# Interface edits in a minibinder against bacterial gluconokinase

Target, bacterial gluconokinase: MAETSPPVVVVMGVAGVGKSTVAQTLAQRLGAPCAEGDDFHPDANIAKMSAGIPLDDSDRWPWLQRIAEWMSERGREGSGGVVTCSALKRSYRDVLRAGYPAAFFVHLSGDRALIGDRMSHRAGHFMPTSLLDSQFEILEPLQPDEKGVVLDVGIGPEELVAEALRQLGA

Starting binder: SEPLEDAEYFNAALEQENLETAKKYVEFMKSEYERVKDEDSEEMRTALKFYEKMRKKYEKYERYAKQQ

The predicted pose of the binder on its target:
């Protein structure tokens, strides 16, 4: 018997896979609130990034906890929700799940060559691959024991949303 | 779809690089909007929407930088 509570979904993956597009469309289809995880940084992180100092994992924990709090509130109010978060390491996903154990992860997956080619054609010489390289180096794909689904971005955004909905209803 | 990808790169730059790299993405998004700004089209409206969102976010971070 399928769970009747509206789902709370995290759309994850490296930069350039289309997390925001999928999340917005999915939230519209679910009739649920949508949020961008990158908007949840506490002021200390904003100050650090504004000063040109890269974040480390100790900076990420409070940020992830704020996202998890948003997810918990959506579950409590019964609306469901969709939020974007790169969530590249399992330890980051564990923080989200500690705050909302029923979280469903949609991992938008594409290989480095495909995403790199899209980035190069889009942005040309001002978009160095170092950002993408860093993300792929730390990416820990969604694991089989984690609630969610891995979707290949090659099928396109409409098909990605359709498949995510199917998996949520299964 | 393409303006949402630029936004993802902007946010990644904020987290992983620095404000100057993020500025380059906002300037790129501005140039993409400028290319279509005189059209009455969905392309223009989409480019404007996402450029304005990222520009406002960048200005917030820039204000923090100036306070330091």
């Amino acid at each position: 018997m399928a769970e009747t509570s509206p789902p709370v979904v995290v759309v994850m993956g490296v930069a350039g896979v289309g997390k925001s597009t999928v999340a917005q469309t999915l939230a519209q289809r679910l009739g649920a609130p949508c949020a961008e995880g990158d908007d949840f940084h506490p002021d200390a992180n904003i100050a650090k990034m504004s000063a040109g100092i890269p974040l480390d994992d100790s900076d990420r924990w409070p940020w992830l906890q704020r996202i998890a709090e948003w997810m918990s509130e959506r579950g409590r109010e019964g609306s469901g929700g969709v939020v974007t978060c790169s969530a590249l390491k399992r330890s980051y996903r564990d923080v989200l799940r500690a705050g909302y154990p029923a979280a469903f992860f949609v991992h938008l997956s594409g290989d480095r060559a495909l995403i790199g080619d899209r980035m190069s054609h889009r942005a040309g010489h001002f978009m160095p691959t170092s950002l993408l390289d860093s993300q792929f180096e730390i990416l820990e794909p969604l694991q089989p024991d984690e609630k969610g689904v891995v979707l290949d971005v090659g099928i396109g955004p409409e098909e990605l949303v359709a498949e995510a909905l199917r998996q949520l209803g299964a | 779809s393409e303006p949402l990808e630029d936004a993802e790169y902007f946010n990644a730059a904020l987290e992983q690089e620095n404000l100057e790299t993020a500025k380059k993405y906002v300037e790129f998004m501005k140039s993409e909007y400028e290319r279509v700004k005189d059209e009455d089209s969905e392309e223009m409206r989409t480019a404007l929407k996402f450029y304005e969102k990222m520009r406002k976010k960048y200005e917030k971070y820039e204000r923090y930088a100036k306070q330091q």

All structures and binding effects come from a computational model, not from measurement.

## The helix 1–2 junction and helix 3

Round 1 pairs A13L in helix 1 with E17N in the following loop, and the predicted effect is negative. Unlike the original alanine, binder Leu13 reaches target Pro128, while binder Asn17 rests against target Gly52, which the glutamate only grazed. Helix 1 gains other contacts, but binder Ala65 loses target Ser50. Added packing evidently does not guarantee improvement, and the starting design remains the baseline.

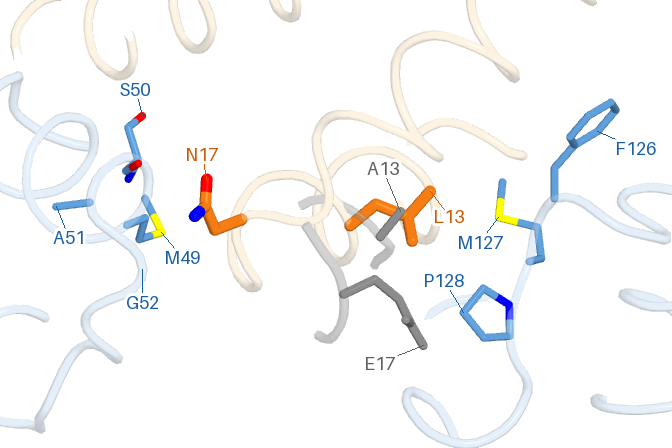
A13L and E17N near target Gly52 and Pro128, with the old binder overlaid on the new pose, old side chains gray, new ones orange and target residues blue. Each close-up shows one of several predicted models, with close polar atoms joined by dashes; only those that persist from model to model count as bonds in the text.

In round 2, A65V in helix 3 has a negative predicted effect. The binder's alanine sits against target Ser50, whereas the valine finds no lasting partner and the binder docks differently. The branched side chain may be too bulky for this spot.

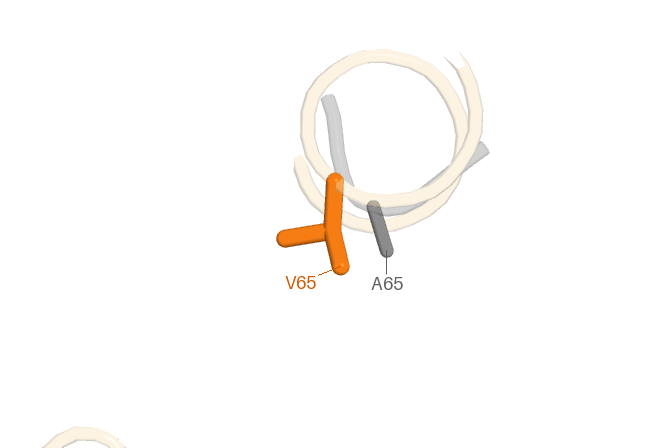
A65V, with the old binder overlaid on the new pose and no target residue close enough to draw.

Round 3 tries A65L, for which the prediction is also negative. With leucine replacing the alanine beside target Ser50, the binder cannot be placed reliably, again suggesting limited room.

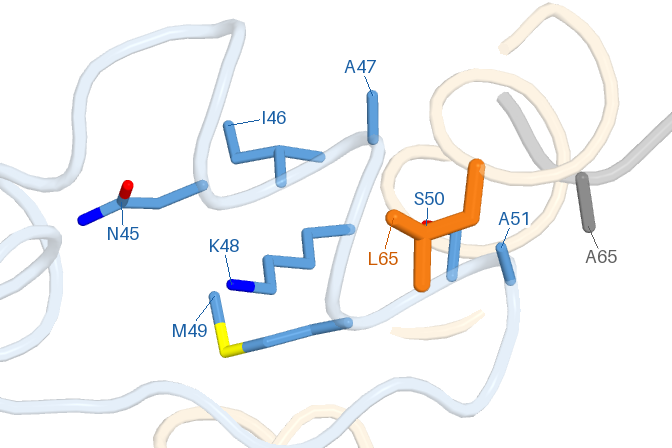
A65L overlaid on the earlier pose, near target Ile46, Ala47 and Ser50.

Round 4 combines E17M in the loop with L19E in helix 2, with a strongly negative predicted effect. In the baseline, binder Glu17 skims target Gly52 and Pro54, and binder Leu19 skims target Ser50. The variant has no dependable docking position. Putting a charge at a hydrophobic position may be costly, but the edits cannot be separated.

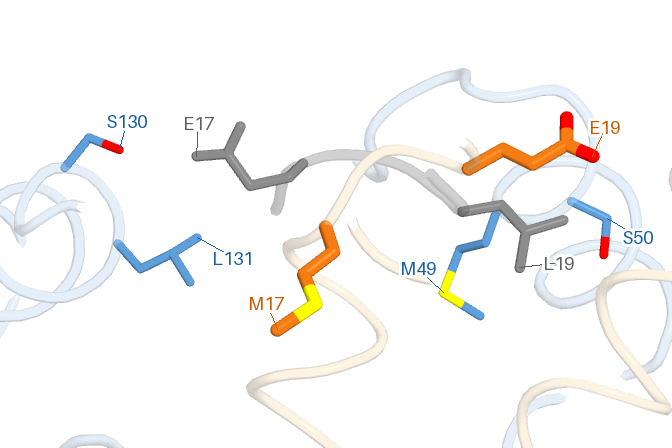
E17M and L19E overlaid on the earlier pose, near target Met49, Ser50 and Leu131.

The predicted effect of K53P, in round 5, is strongly negative. Binder Lys53 has only marginal contact with target Glu36, yet its replacement leaves the complex uncertain. Proline lacks the backbone amide hydrogen that a helix uses for hydrogen bonding, so it probably disrupts helix 3.

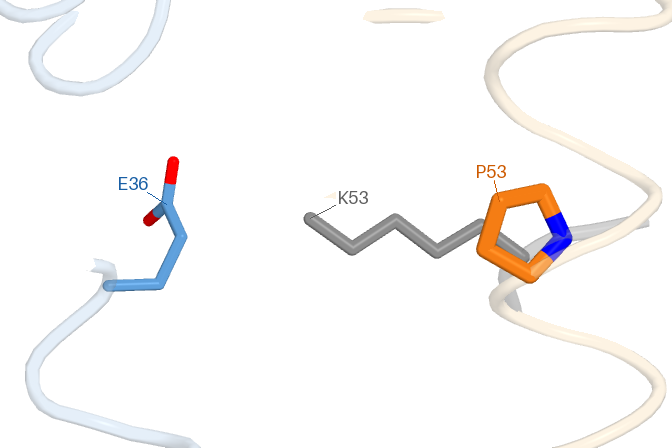
K53P overlaid on the earlier pose, near target Glu36.

Round 6 introduces A65T and gives a negative prediction. The alanine's fit against target Ser50 gives way to an unreliable placement. Threonine, valine and leucine all fare worse than alanine, which points to size more than polarity.

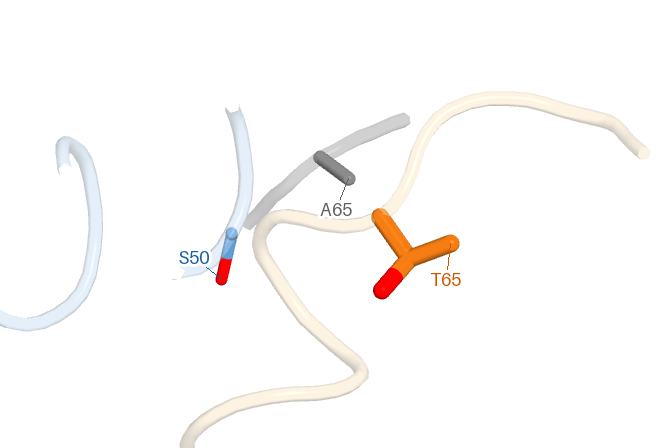
A65T beside target Ser50.

## The binder's N-terminus and the face of helix 2

In round 7, P3F at the start of helix 1 produces a large negative predicted effect. Binder Pro3 has no persistent target contact, and the variant yields no trustworthy complex, so contacts do not explain the result. Proline often suits a helix's first turn and may play a structural role here.

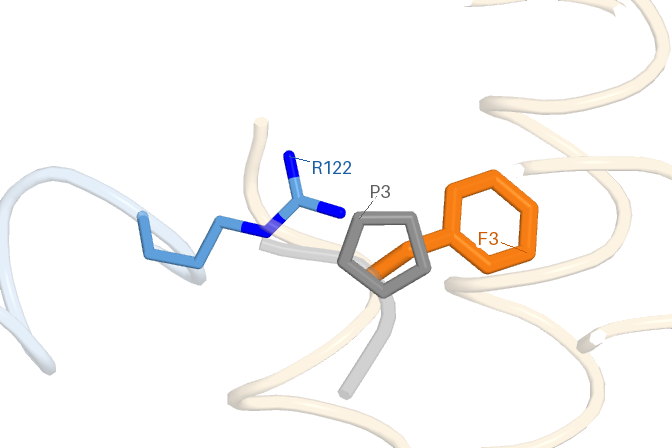
P3F overlaid on the earlier pose, near target Arg122.

Round 8 makes E32Q in helix 2, and the predicted effect is neutral. Binder Glu32 has no stable target partner in this baseline, and the glutamine only brushes target Arg122. Although helix 1 picks up some packing, the edit is not retained.

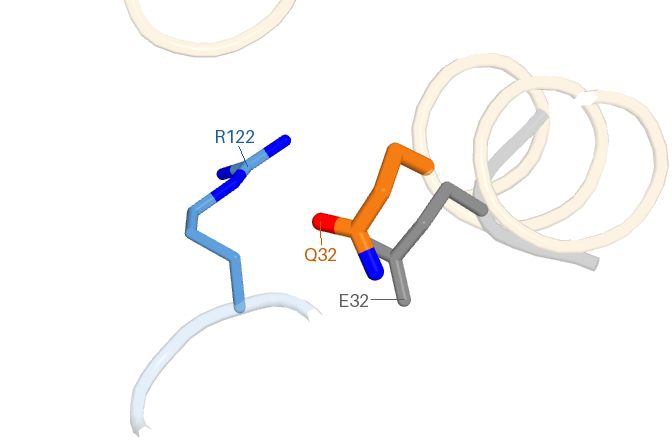
E32Q beside target Arg122.

For L4F with L14Y, both in helix 1, round 9 predicts a strongly negative effect. Binder Leu4 lies against target Thr21, and binder Leu14 is just within reach of target Met49. With aromatic rings at both positions, the binder has no well-defined placement. Either ring could crowd the interface or disturb the fold.

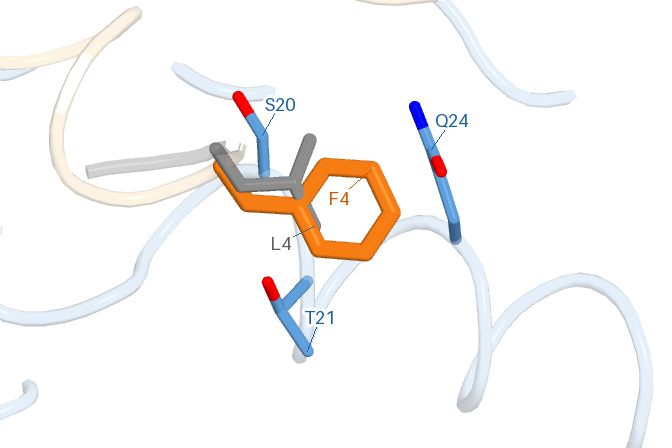
L4F near target Ser20, Thr21 and Gln24.

Round 10 tests F28Q in helix 2, and the predicted effect is positive. The phenylalanine leans on target Arg122 and Ala123, whereas the glutamine lies against target His125 and Phe126 and hydrogen-bonds to the latter's backbone. Elsewhere, binder Glu5 gains a salt bridge to target Arg118, binder Ala12 meets target Leu131, and binder Glu15 forms a backbone hydrogen bond with target Leu55. The benefit may reflect this wider adjustment as much as the amide itself. F28Q enters the baseline.

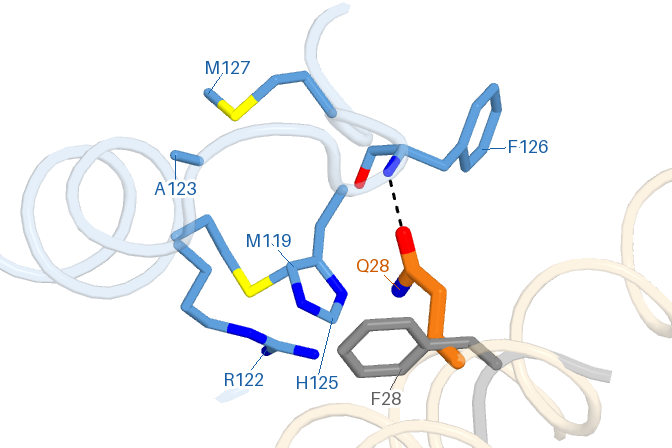
F28Q among target Arg122, Ala123, His125 and Phe126.

## Helix 1 and the adjoining loop

Round 11 changes the loop with E17K and N18Q, and the prediction is strongly negative. In the baseline, binder Glu17 now contacts target Leu131, while binder Asn18 grazes target Gly52. The variant cannot be docked with confidence. Charge reversal is the more drastic change, but its share of the loss is unknown.

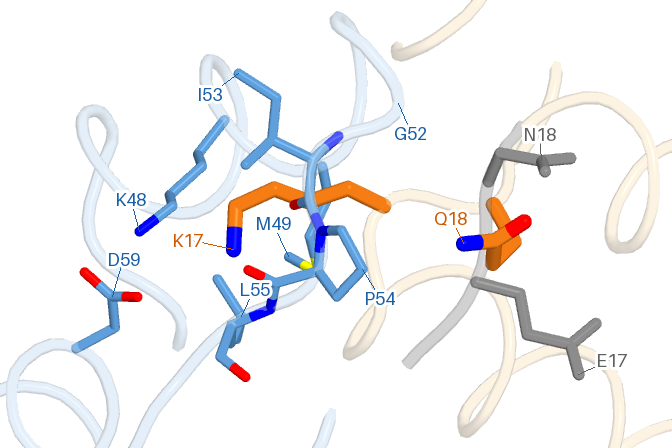
E17K and N18Q overlaid on the earlier pose, near target Met49, Gly52 and Pro54.

Y9G, in round 12, carries a large negative predicted effect. Binder Tyr9 extends from helix 1 across target Ala15, Gly16, Met119 and Pro128, while glycine makes only glancing contact with target Met119 and Leu131. Binder Thr21, Lys24 and Tyr25 also lose target Phe126, and new hydrogen bonds elsewhere do not compensate. The ring probably helps seat both helices, and glycine may also destabilize helix 1.

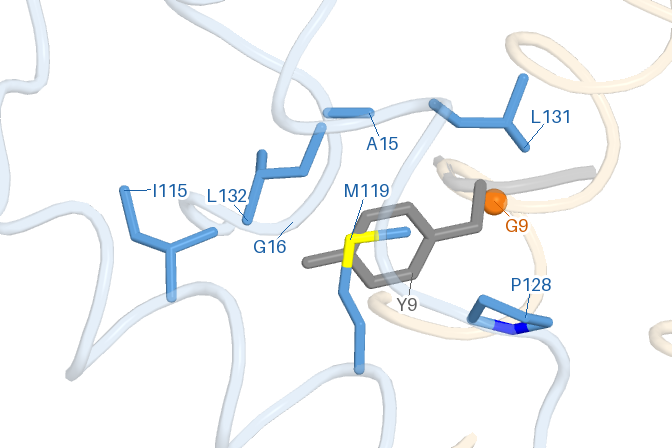
Y9G among target Ala15, Gly16, Met119, Pro128 and Leu131.

Round 13 joins E17G to L19M, with a positive predicted effect. Binder Gly17 gives up the glutamate's contact with target Leu131 and lightly meets target Met49 and Gly52 through Pro54. Binder Met19 settles against target Ser50, which the leucine hardly reached. Glycine may ease the turn and flexible methionine may improve the fit, though neither is tested alone. Both edits are carried forward.

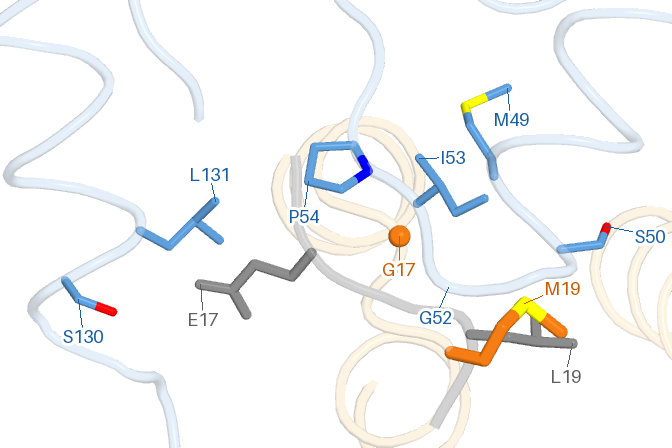
E17G and L19M near target Met49, Ser50, Gly52 and Leu131.

## Around the target's glycine-rich loop and Phe126

In round 14, Q28F with K49Y gives a negative predicted effect. Binder Phe28 keeps the glutamine's contact with target Phe126 and adds target Ala123. In helix 3, binder position 49 scarcely reaches target Gln24 as either lysine or tyrosine. These contacts do not explain the decline, which cannot be assigned to one edit.

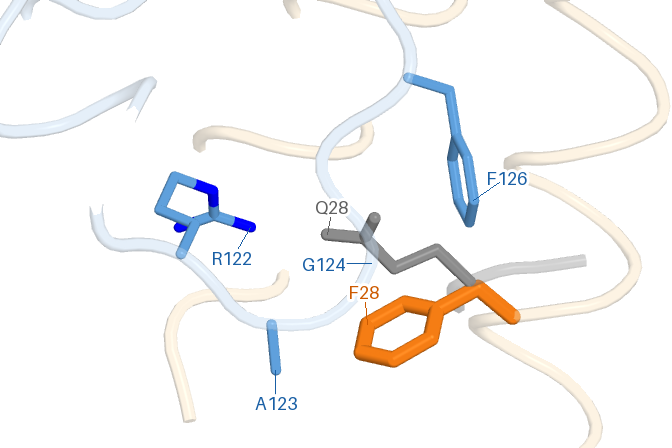
Q28F near target Arg122, Ala123 and Phe126.

Round 15 places L4D in helix 1, and the predicted effect is positive. The leucine simply rests on target Ser20 and Thr21. The aspartate keeps those contacts, adds target Gly18, and hydrogen-bonds to the backbone of both target Ser20 and Thr21 and to the threonine's hydroxyl. Binder Lys49 gains a hydrogen bond to target Gln24, while binder Glu8 loses one to target Ser20.

This glycine-rich stretch of the target is a P-loop, a motif that normally holds nucleotide phosphates. Its backbone amides suit an anion, which plausibly explains the preference for a carboxylate. L4D joins the baseline.

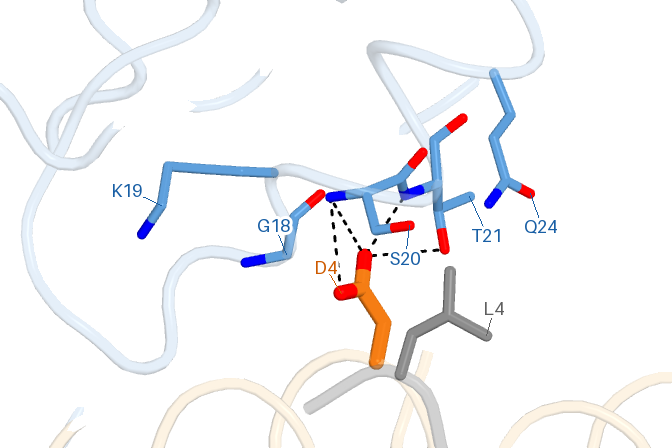
L4D beside target Gly18, Lys19, Ser20 and Thr21.

## The target's Asp43–Ser50 helix and Arg122 loop

For E15L in helix 1 with M19A in helix 2, the predicted effect in round 16 is strongly negative. Binder Leu15 preserves the glutamate's packing with target Met49 and Leu55 and its backbone bond to the latter. It removes a like-charge approach to target Asp38 but forfeits the salt bridge to target Arg60. Binder Ala19 no longer reaches target Ser50, and binder Asp4 and Glu32 lose bonds to target Ser20 and Arg122, respectively. Either edit could be responsible.

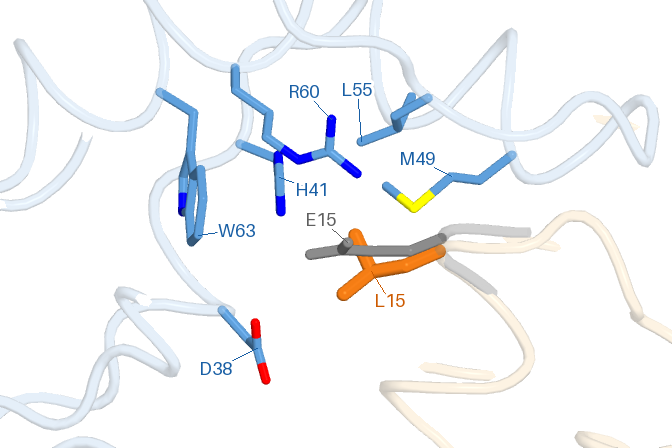
E15L among target Asp38, Met49, Leu55 and Arg60.

Round 17 pairs E2L in helix 1 with Y64F in helix 3, and the predicted effect is negligible. Binder Leu2 still contacts target Arg122 and adds a hydrogen bond through its own backbone. Binder Phe64 loses the tyrosine's hydrogen bond to target Asp43 but still covers that residue and target Ile46 and Ala47. The ring seems more important than its hydroxyl, unless the edits offset each other. The baseline stands.

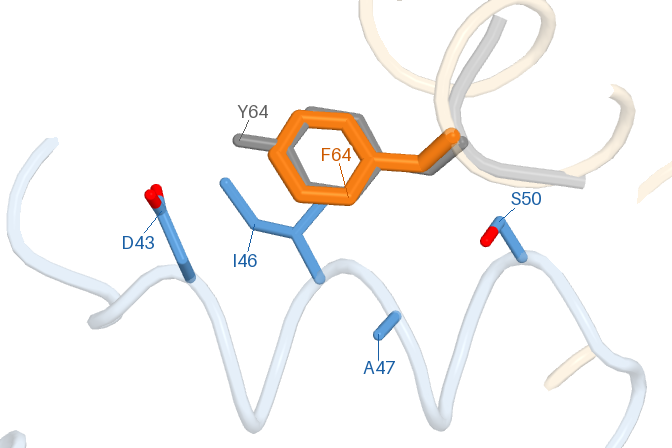
Y64F against target Asp43, Ile46 and Ala47.

Together, Q28E and E32Q have a neutral predicted effect in round 18. Binder Glu28 stays against target Phe126 without the glutamine's hydrogen bond to target His125. Binder Gln32 drops the salt bridge that the glutamate makes with target Arg122 in this baseline. Neither polar link appears essential, and the edits are not kept.

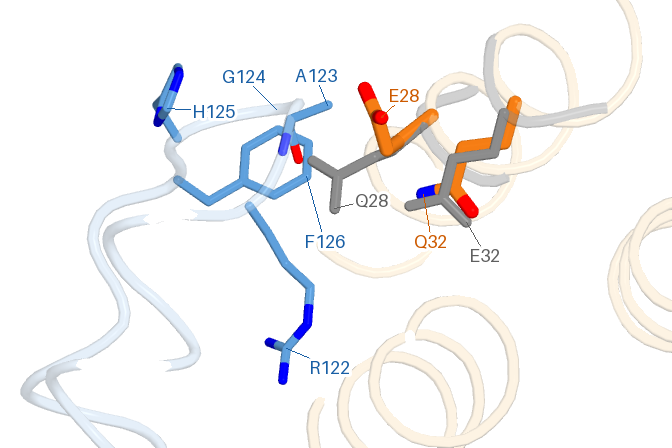
Q28E and E32Q near target Arg122, His125 and Phe126.

Round 19 applies Q28F alone, and the prediction is essentially unchanged. The phenylalanine trades the glutamine's contacts with target His125 and Phe126 for packing against target Arg122, while binder Glu15 moves away from target Asp38 and Met49. Glutamine's advantage in round 10 therefore seems to depend on the surrounding sequence. The result also casts suspicion on K49Y in round 14, although that baseline lacked L4D. Binder Gln28 is retained.

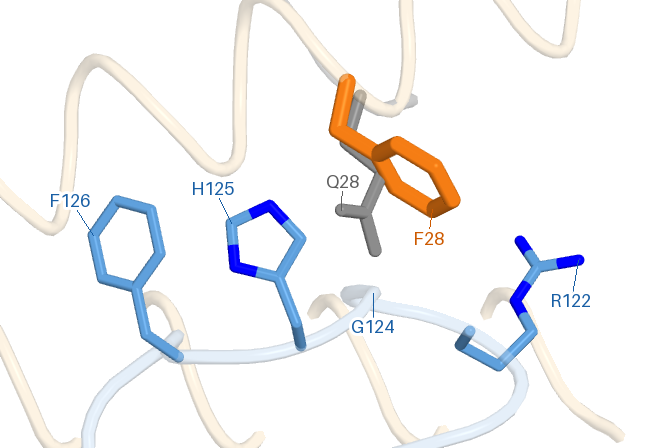
Q28F near target Arg122, His125 and Phe126.

## The whole interface

The best design comes from round 15 and carries L4D, E17G, L19M and F28Q. Their combined predicted effect relative to the start is strongly positive, and the interface is modelled with confidence.

Final binder: SEPDEDAEYFNAALEQGNMETAKKYVEQMKSEYERVKDEDSEEMRTALKFYEKMRKKYEKYERYAKQQ

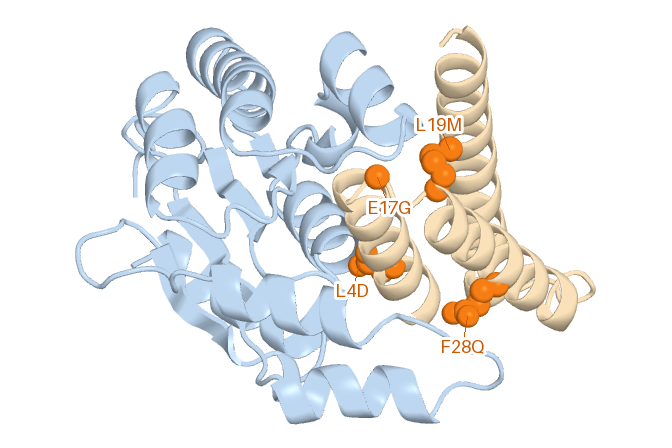
The final complex, with the target pale blue, the binder pale orange and side chains that differ from the start as orange spheres.

The predictions favor a binder that presents carboxylates to the target's Gly16–Thr21 segment. Binder Asp4 and Glu8 share its backbone hydrogen bonds, and the latter also forms a salt bridge with target Lys19. Beside them, binder position 9 appears to need a substantial side chain, such as tyrosine, against target Ala15, Gly16 and Met119. Binder Glu5, Asp6 and Glu15 pair with target arginines, and binder Lys53 and Lys57 with target Asp39, although no round isolates the value of these salt bridges.

Along the target's Asp43–Ser50 helix, the modelled fit uses aromatic rings at binder positions 61 and 64 and favors a small alanine at 65. Nearby, the preferred binder pairing is glycine at 17 with methionine at 19. Binder positions 2, 28 and 32 are more tolerant.

The predictions disfavor enlarging binder Ala65, stripping the side chain from Tyr9, replacing Pro3 with phenylalanine or putting proline at position 53 in helix 3. On the weaker evidence of paired edits, they also argue against aromatics at binder positions 4 and 14, leucine at 15, lysine at 17, and glutamate or alanine at 19.